Mutations in a nanobody designed against a Mesotoga DUF3783 protein

The target was the DUF3783 domain-containing protein from Mesotoga.

Target sequence: MSEAGHKRSILLYCDRSAFERLLDLFADVSLIDCKGQENEIIGEILENGEGVRKEKTGNGEDGLCYAVFDGFSDESLGNAIDTIRHYTGREWVFATTTESNLSWRMNELLIELTEEHNYFRKARQKKVE

Starting nanobody, numbered sequentially along the chain: QVQLVESGGGLVQPGGSLRLSCAASGRLLDYFRMNWVRQPPGKGLEWVSGISGDDGDTVYADSVEGRFTIIRDNDKKMVYLQMTSLKTEDTAVYYCAKDNLGTIRELLESVSEGQGTQVTVSS

This is the structural model for those sequences.
Amino acid sequence: MSEAGHKRSILLYCDRSAFERLLDLFADVSLIDCKGQENEIIGEILENGEGVRKEKTGNGEDGLCYAVFDGFSDESLGNAIDTIRHYTGREWVFATTTESNLSWRMNELLIELTEEHNYFRKARQKKVE
Amino acid sequence: QVQLVESGGGLVQPGGSLRLSCAASGRLLDYFRMNWVRQPPGKGLEWVSGISGDDGDTVYADSVEGRFTIIRDNDKKMVYLQMTSLKTEDTAVYYCAKDNLGTIRELLESVSEGQGTQVTVSS
């Protein structure tokens, strides 16, 4: 067993194909599939780790993909973001866990992230005439 | 962990201009959004403006759009807020904030402990 300092996790909300591809790219990081866990509290998802499986109810090919990082340094966060973008080809929204959002439900965070993403996208479209 | 220090506030008459500066102690990574948030006297925090690092898009609160410009210089580790056509309602303590990939809601919850820089618009 190598001596590890702090465990890092990524909460992934994306289609199953993207999740499985990322499993091959991240060693020593706990990747957690959050599809089907929309009503679960983020801190509890992190505590349950890889042991909580929900029935897959649908195909996640529509819309945005989301990755929420826990325990990453700023530098390792940048490297992880670059890796996810490069190797999956999806449109991603990235976030980190915070003291505040650990008590939120997953769907609450996804809604906020989506609204902000769309707000920035609309501002960009207004500049293009 | 990046520390942010605001400066450039002062007393200005209505219609005047002012440029606020925010110096970061470390690298501003491209994916971090940088924001200005303000607290008017006796009121809660309100978000003013933000700039995305990865695509450079700027966004403004309706109350300041057209009068304020947010500028980001990652090489110099600086964020600026150029304010023009200032109004008395722009009087506030202004804070610079990195939204460490959180939401604006979380940003507003976390900012209140900083020093900020005071802007006073008064005749």

All structures and binding effects described here were predicted by computation, and none was measured in an experiment.

Trial 1 made R105V in the starting design, and predicted affinity decreased. The binder's Arg105 had rested against target Trp104 and formed salt bridges with target Glu108 and Glu112. The mutant could not be placed reliably, but a short, uncharged valine presumably could not serve that acidic patch.

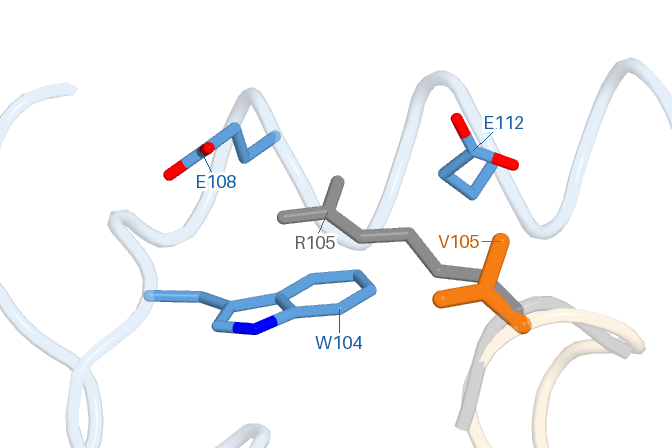
R105V beside target Trp104, Glu108 and Glu112, with the old side chain gray, the new one orange and target residues blue. Each close-up shows one of several predicted models, with close polar atoms joined by dashes; some don't hold up in repeat predictions, and the text doesn't count them.

Trial 2, Y31K+D57T+K98R, left computed binding about the same. The binder's Tyr31 had lain against target Leu77, Gly78 and Ile81, whereas lysine kept Gly78 and paired with target Asp82. Binder Thr57 touched target Ala123 and Arg124 without the aspartate's salt bridge, and binder Arg98 preserved a bridge to target Asp74. Gains and losses may have cancelled, and the starting design was retained.

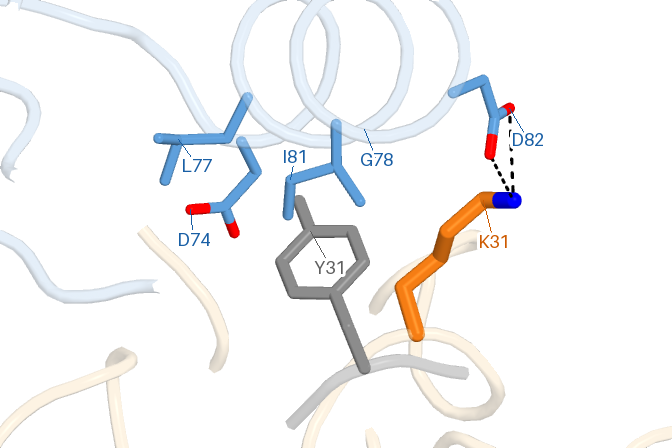
Y31K with target Asp74, Leu77, Gly78, Ile81 and Asp82.

With Y31F+L101F+T103N in trial 3, the nanobody was predicted to bind far worse. Its Leu101 had fitted against target Leu77, Ala95 and Thr96, with a backbone-to-backbone hydrogen bond to Thr96. Phenylalanine may have been too bulky beside that strand, although the new complex was too uncertain to single out any mutation.

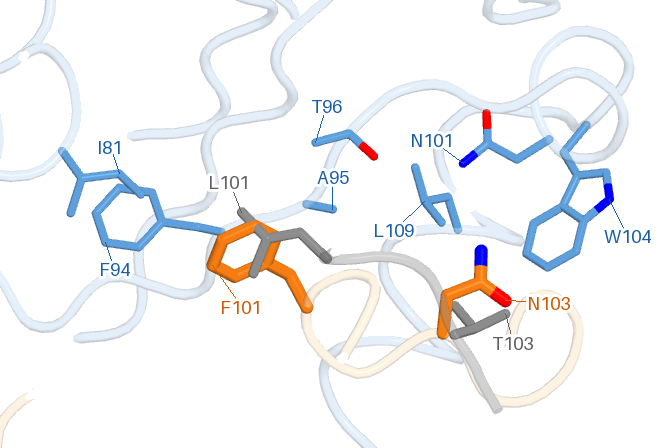
L101F+T103N with target Ile81, Phe94, Ala95, Thr96, Asn101, Trp104 and Leu109.

Trial 4 introduced L29P+S52Y+T58M, and computed binding went up. The binder's Ser52 had made no lasting contact, while tyrosine reached target Arg124, plausibly because a broad ring suits an arginine side chain. Binder Pro29 gave up packing against target Asp74, and binder Met58 lost a hydrogen bond to target Lys127. The tyrosine supplied the only new contact but was not tested alone. All three mutations were carried forward.

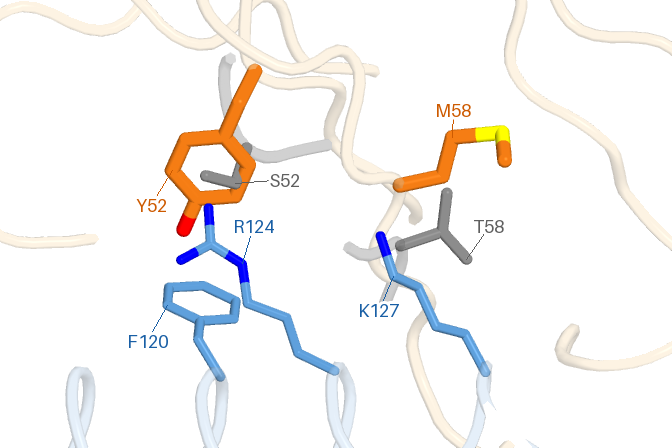
S52Y+T58M with target Phe120, Arg124 and Lys127.

In trial 5, Y52S+N100D+E106A decreased predicted affinity relative to the best design so far. Binder position 52 lost target Arg124, and position 100 lost its backbone hydrogen bond to target Thr96. The binder's Glu106 had hydrogen-bonded to target Thr98 and Asn101 and leaned on target Trp104, but alanine kept only packing against Thr98. The bridge from binder Arg105 to target Glu108 also disappeared. Any of these losses could have contributed.

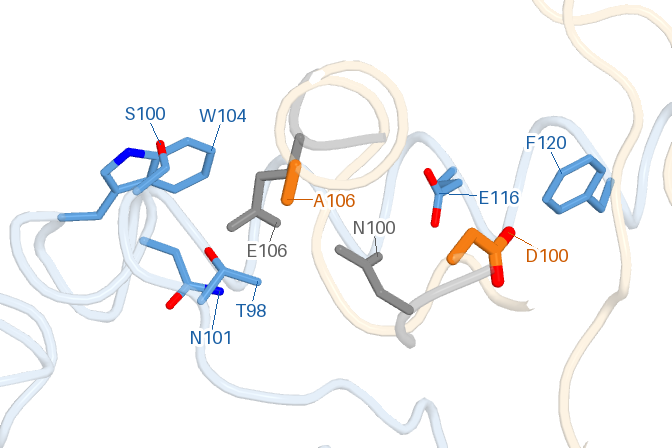
N100D+E106A with target Thr98, Ser100, Asn101, Trp104, Glu116 and Phe120.

Trial 6 combined Y52R+L101F+R105E, and computed binding went down sharply. No dependable structure emerged, but the old contacts suggested charge repulsion: binder Arg52 would have faced target Arg124, and binder Glu105 would have faced target Glu108 and Glu112. Phenylalanine may again have crowded the target strand.

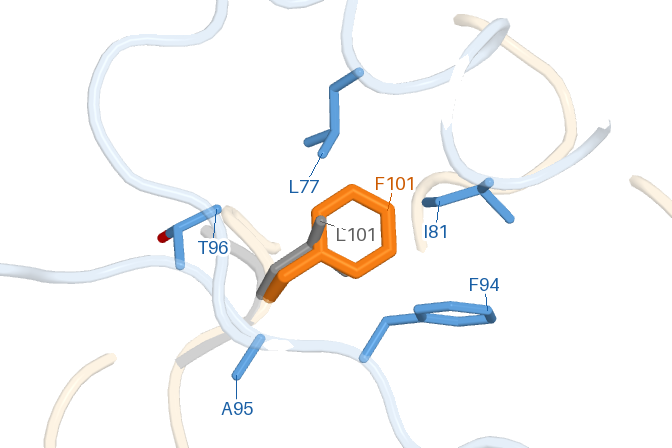
L101F with target Leu77, Ile81, Phe94, Ala95 and Thr96.

The P29L+Y52S+E106A variant of trial 7 was predicted to bind far worse, and its position on the target was uncertain. As in trial 5, the binder lost both the ring against target Arg124 and the carboxylate that bonded to target Thr98 and Asn101. That shared loss may explain both declines, though the contacts did not show why this one was larger.

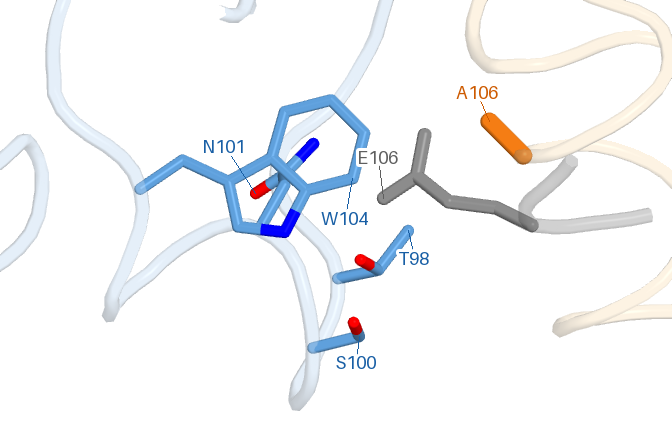
E106A with target Thr98, Ser100, Asn101 and Trp104.

Trial 8 tested L28I alone, and predicted affinity was essentially unchanged. Neither side chain at binder position 28 engaged the target consistently. A salt bridge appeared between binder Asp55 and target Arg124 without evident benefit, and the trial 4 design remained the best design so far.

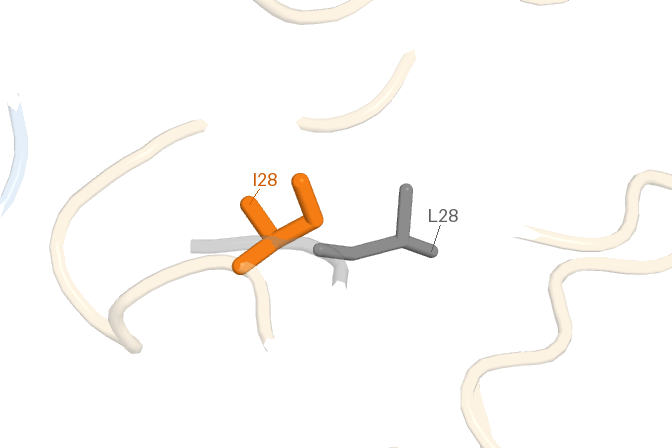
L28I, with no target residue near enough to be drawn.

After Y31N+N100S+T103N in trial 9, computed binding went down. The binder's Asn31 kept the hydrogen bond that Tyr31 made to target Asp82 in the best design so far, but lost target Ile81. Binder Ser100 lacked the backbone bond to target Thr96, and binder Asn103 no longer rested on target Trp104. Binder Arg105 also lost its bridge to target Glu108, and binder Glu106 a hydrogen bond to target Asn101, suggesting that the loop carrying them had loosened.

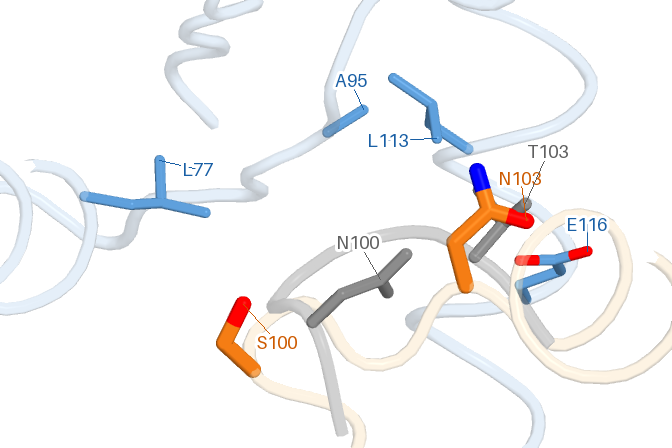
N100S+T103N, with the old binder laid onto the new pose, beside target Leu77, Ala95, Leu113 and Glu116.

Trial 10 made the single mutation T103H, which decreased predicted affinity. Histidine touched target Trp104 as threonine had, but binder Arg105 lost its bridge to target Glu108. New contacts from binder Asp55 and Val59 to target Arg124 and Ala123 did not compensate. The ring may have disturbed the nearby arginine.

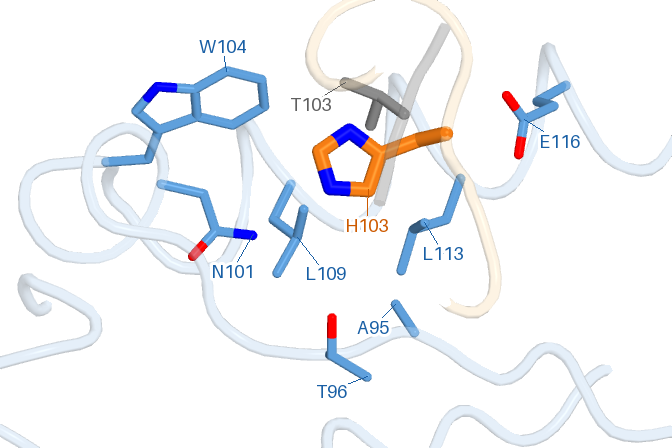
T103H with target Ala95, Thr96, Asn101, Trp104, Leu109, Leu113 and Glu116.

In trial 11, the Y31D mutant was predicted to bind worse. The binder's Tyr31 had covered target Gly78 and Ile81 and hydrogen-bonded to target Asp82. Aspartate removed that packing and put a negative charge beside Asp82, a likely source of repulsion. Binder Phe32 also left target Asp74, and new salt bridges to target Arg124 and Lys126 did not make up the difference.

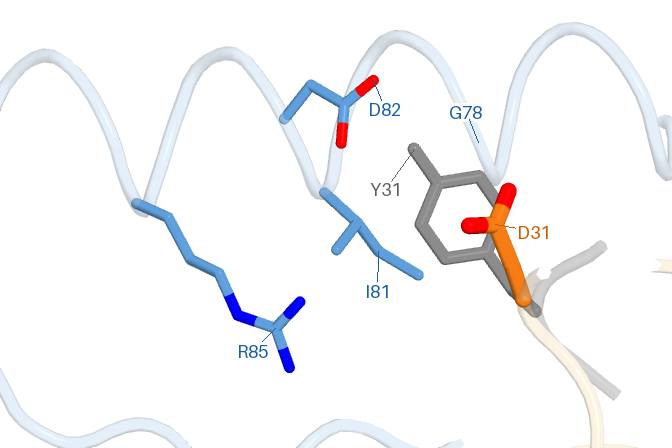
Y31D with target Gly78, Ile81, Asp82 and Arg85.

Trial 12 brought L28I+Y31L+D57A, and predicted affinity increased. The binder's Leu31 gave up the hydrogen bond to target Asp82 and settled against target Leu77 and Ile81, a hydrophobic helix face suited to an aliphatic side chain. Binder Ala57 still touched target Arg124, while binder Asp55 took over the salt bridge. Since L28I alone had been neutral, the gain probably came from one or both of the other mutations. All three were kept.

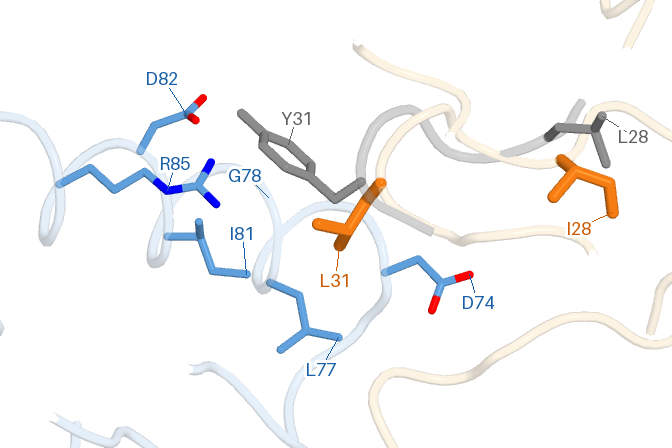
L28I+Y31L with target Asp74, Leu77, Gly78, Ile81, Asp82 and Arg85.

With D55E+L101V+I104Y in trial 13, computed binding went down steeply. The binder's Asp55 had paired with target Arg124, its Leu101 had lain along the target strand, and its Ile104 had rested on target Glu116 and Phe120. Valine may have underfilled one site and tyrosine overfilled another, but without a trustworthy structure the cause remained open.

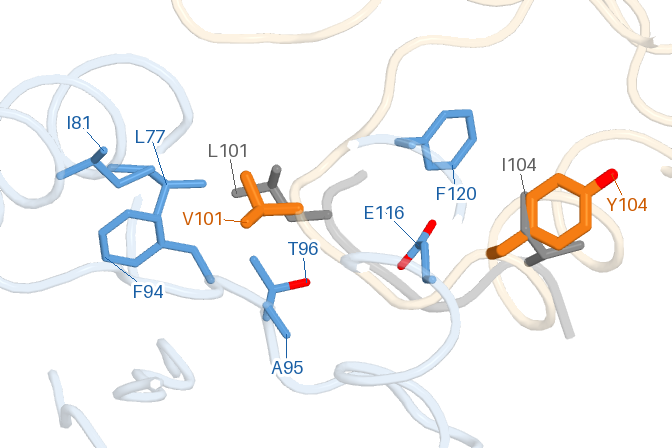
L101V+I104Y with target Leu77, Ile81, Phe94, Ala95, Thr96, Glu116 and Phe120.

Trial 14 repeated R105V, now on the trial 12 design, and predicted affinity decreased. Valine only grazed target Glu112, losing the arginine's packing against target Trp104 and its bridges to target Glu108 and Glu112. Together with trial 1, this suggested that the site needed a long, positively charged side chain.

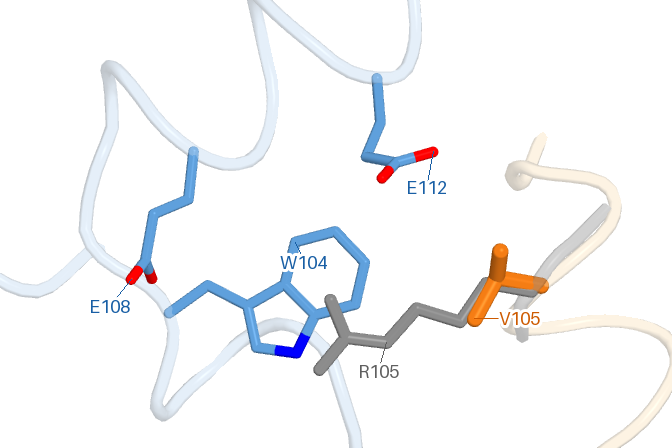
R105V with target Trp104, Glu108 and Glu112.

The N100Q mutant of trial 15 was predicted to bind better. The binder's Gln100 kept the backbone hydrogen bond to target Thr96, added a hydrogen bond to target Asp74 and lay against target Leu77. Glutamine's extra methylene probably supplied the reach. Elsewhere, binder Arg33 exchanged contact with target Phe120 for a bridge to target Glu116, and binder Asp62 gained a hydrogen bond to target Tyr119. This became the best design so far.

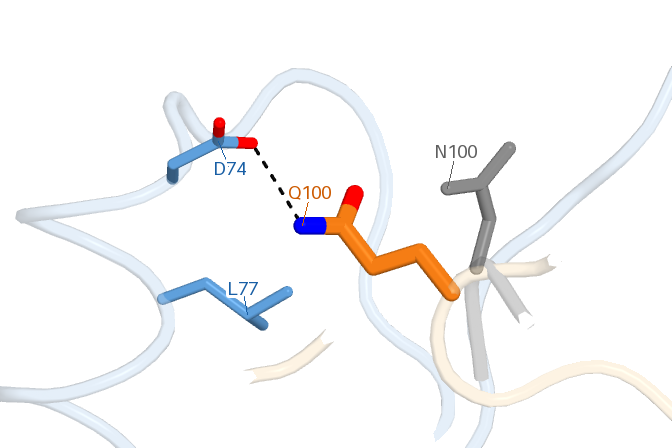
N100Q with target Asp74 and Leu77.

Trial 16 made L31K+Y52L+M58P, and predicted affinity decreased greatly. The binder's Lys31 paired with target Asp82 but left target Leu77, and binder Leu52 scarcely reached target Arg124. Binder position 58 stayed at the margin, although proline may have strained the backbone. Binder Asp54, Asp62 and Gln100 also lost polar bonds to target Arg124, Tyr119 and Asp74, respectively. Lys31 had been tolerated in trial 2, so it could not simply be blamed here.

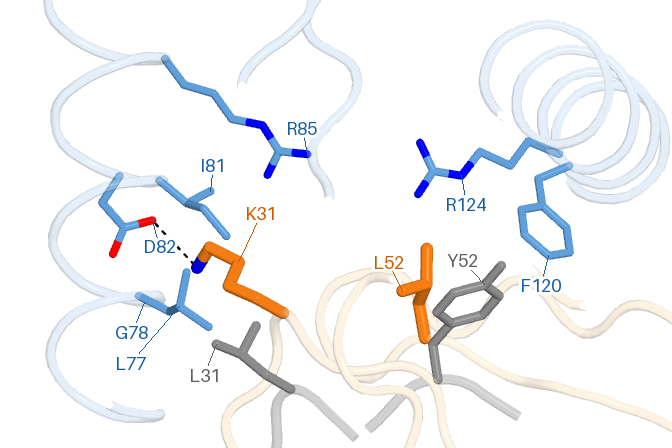
L31K+Y52L with target Leu77, Gly78, Ile81, Asp82, Arg85, Phe120 and Arg124.

The best design overall came from trial 15 and carried L28I+L29P+Y31L+S52Y+D57A+T58M+N100Q. It was predicted to bind far better than the starting nanobody, with moderate confidence in the modelled interface.

Final sequence: QVQLVESGGGLVQPGGSLRLSCAASGRIPDLFRMNWVRQPPGKGLEWVSGIYGDDGAMVYADSVEGRFTIIRDNDKKMVYLQMTSLKTEDTAVYYCAKDQLGTIRELLESVSEGQGTQVTVSS

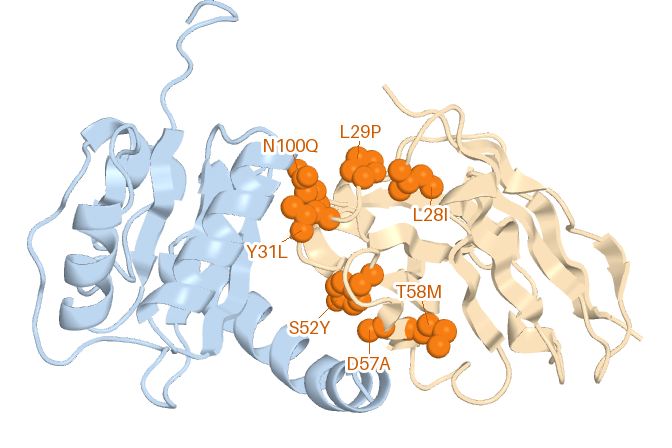
The whole final complex, with the target pale blue, the binder pale orange and side chains that differ from the start as orange spheres.

The predictions favored a binder anchored by its residues 100 to 106. Single mutations gave the clearest support to Gln100, reaching target Asp74 and Leu77, and Arg105, pairing with target Glu108 and Glu112, and they favored threonine over histidine at binder position 103. Evidence from combined mutations supported binder Leu101 along target Phe94 to Thr96, binder Ile104 against target Glu116 and Phe120, and binder Glu106 as a hydrogen-bond partner for target Thr98 and Asn101.

Outside that loop, and again in combinations, the predictions favored leucine at binder position 31 against target Leu77 and Ile81, and the binder's aromatic Tyr52 and acidic Asp54 and Asp55 around target Arg124. They argued against placing a negative charge beside target Asp82, removing the binder's positive charge at 105 and, less directly, resizing its Leu101 or trimming its Tyr52 and Glu106. Trading hydrophobic packing at binder position 31 for a salt bridge brought no predicted gain in either combination tried.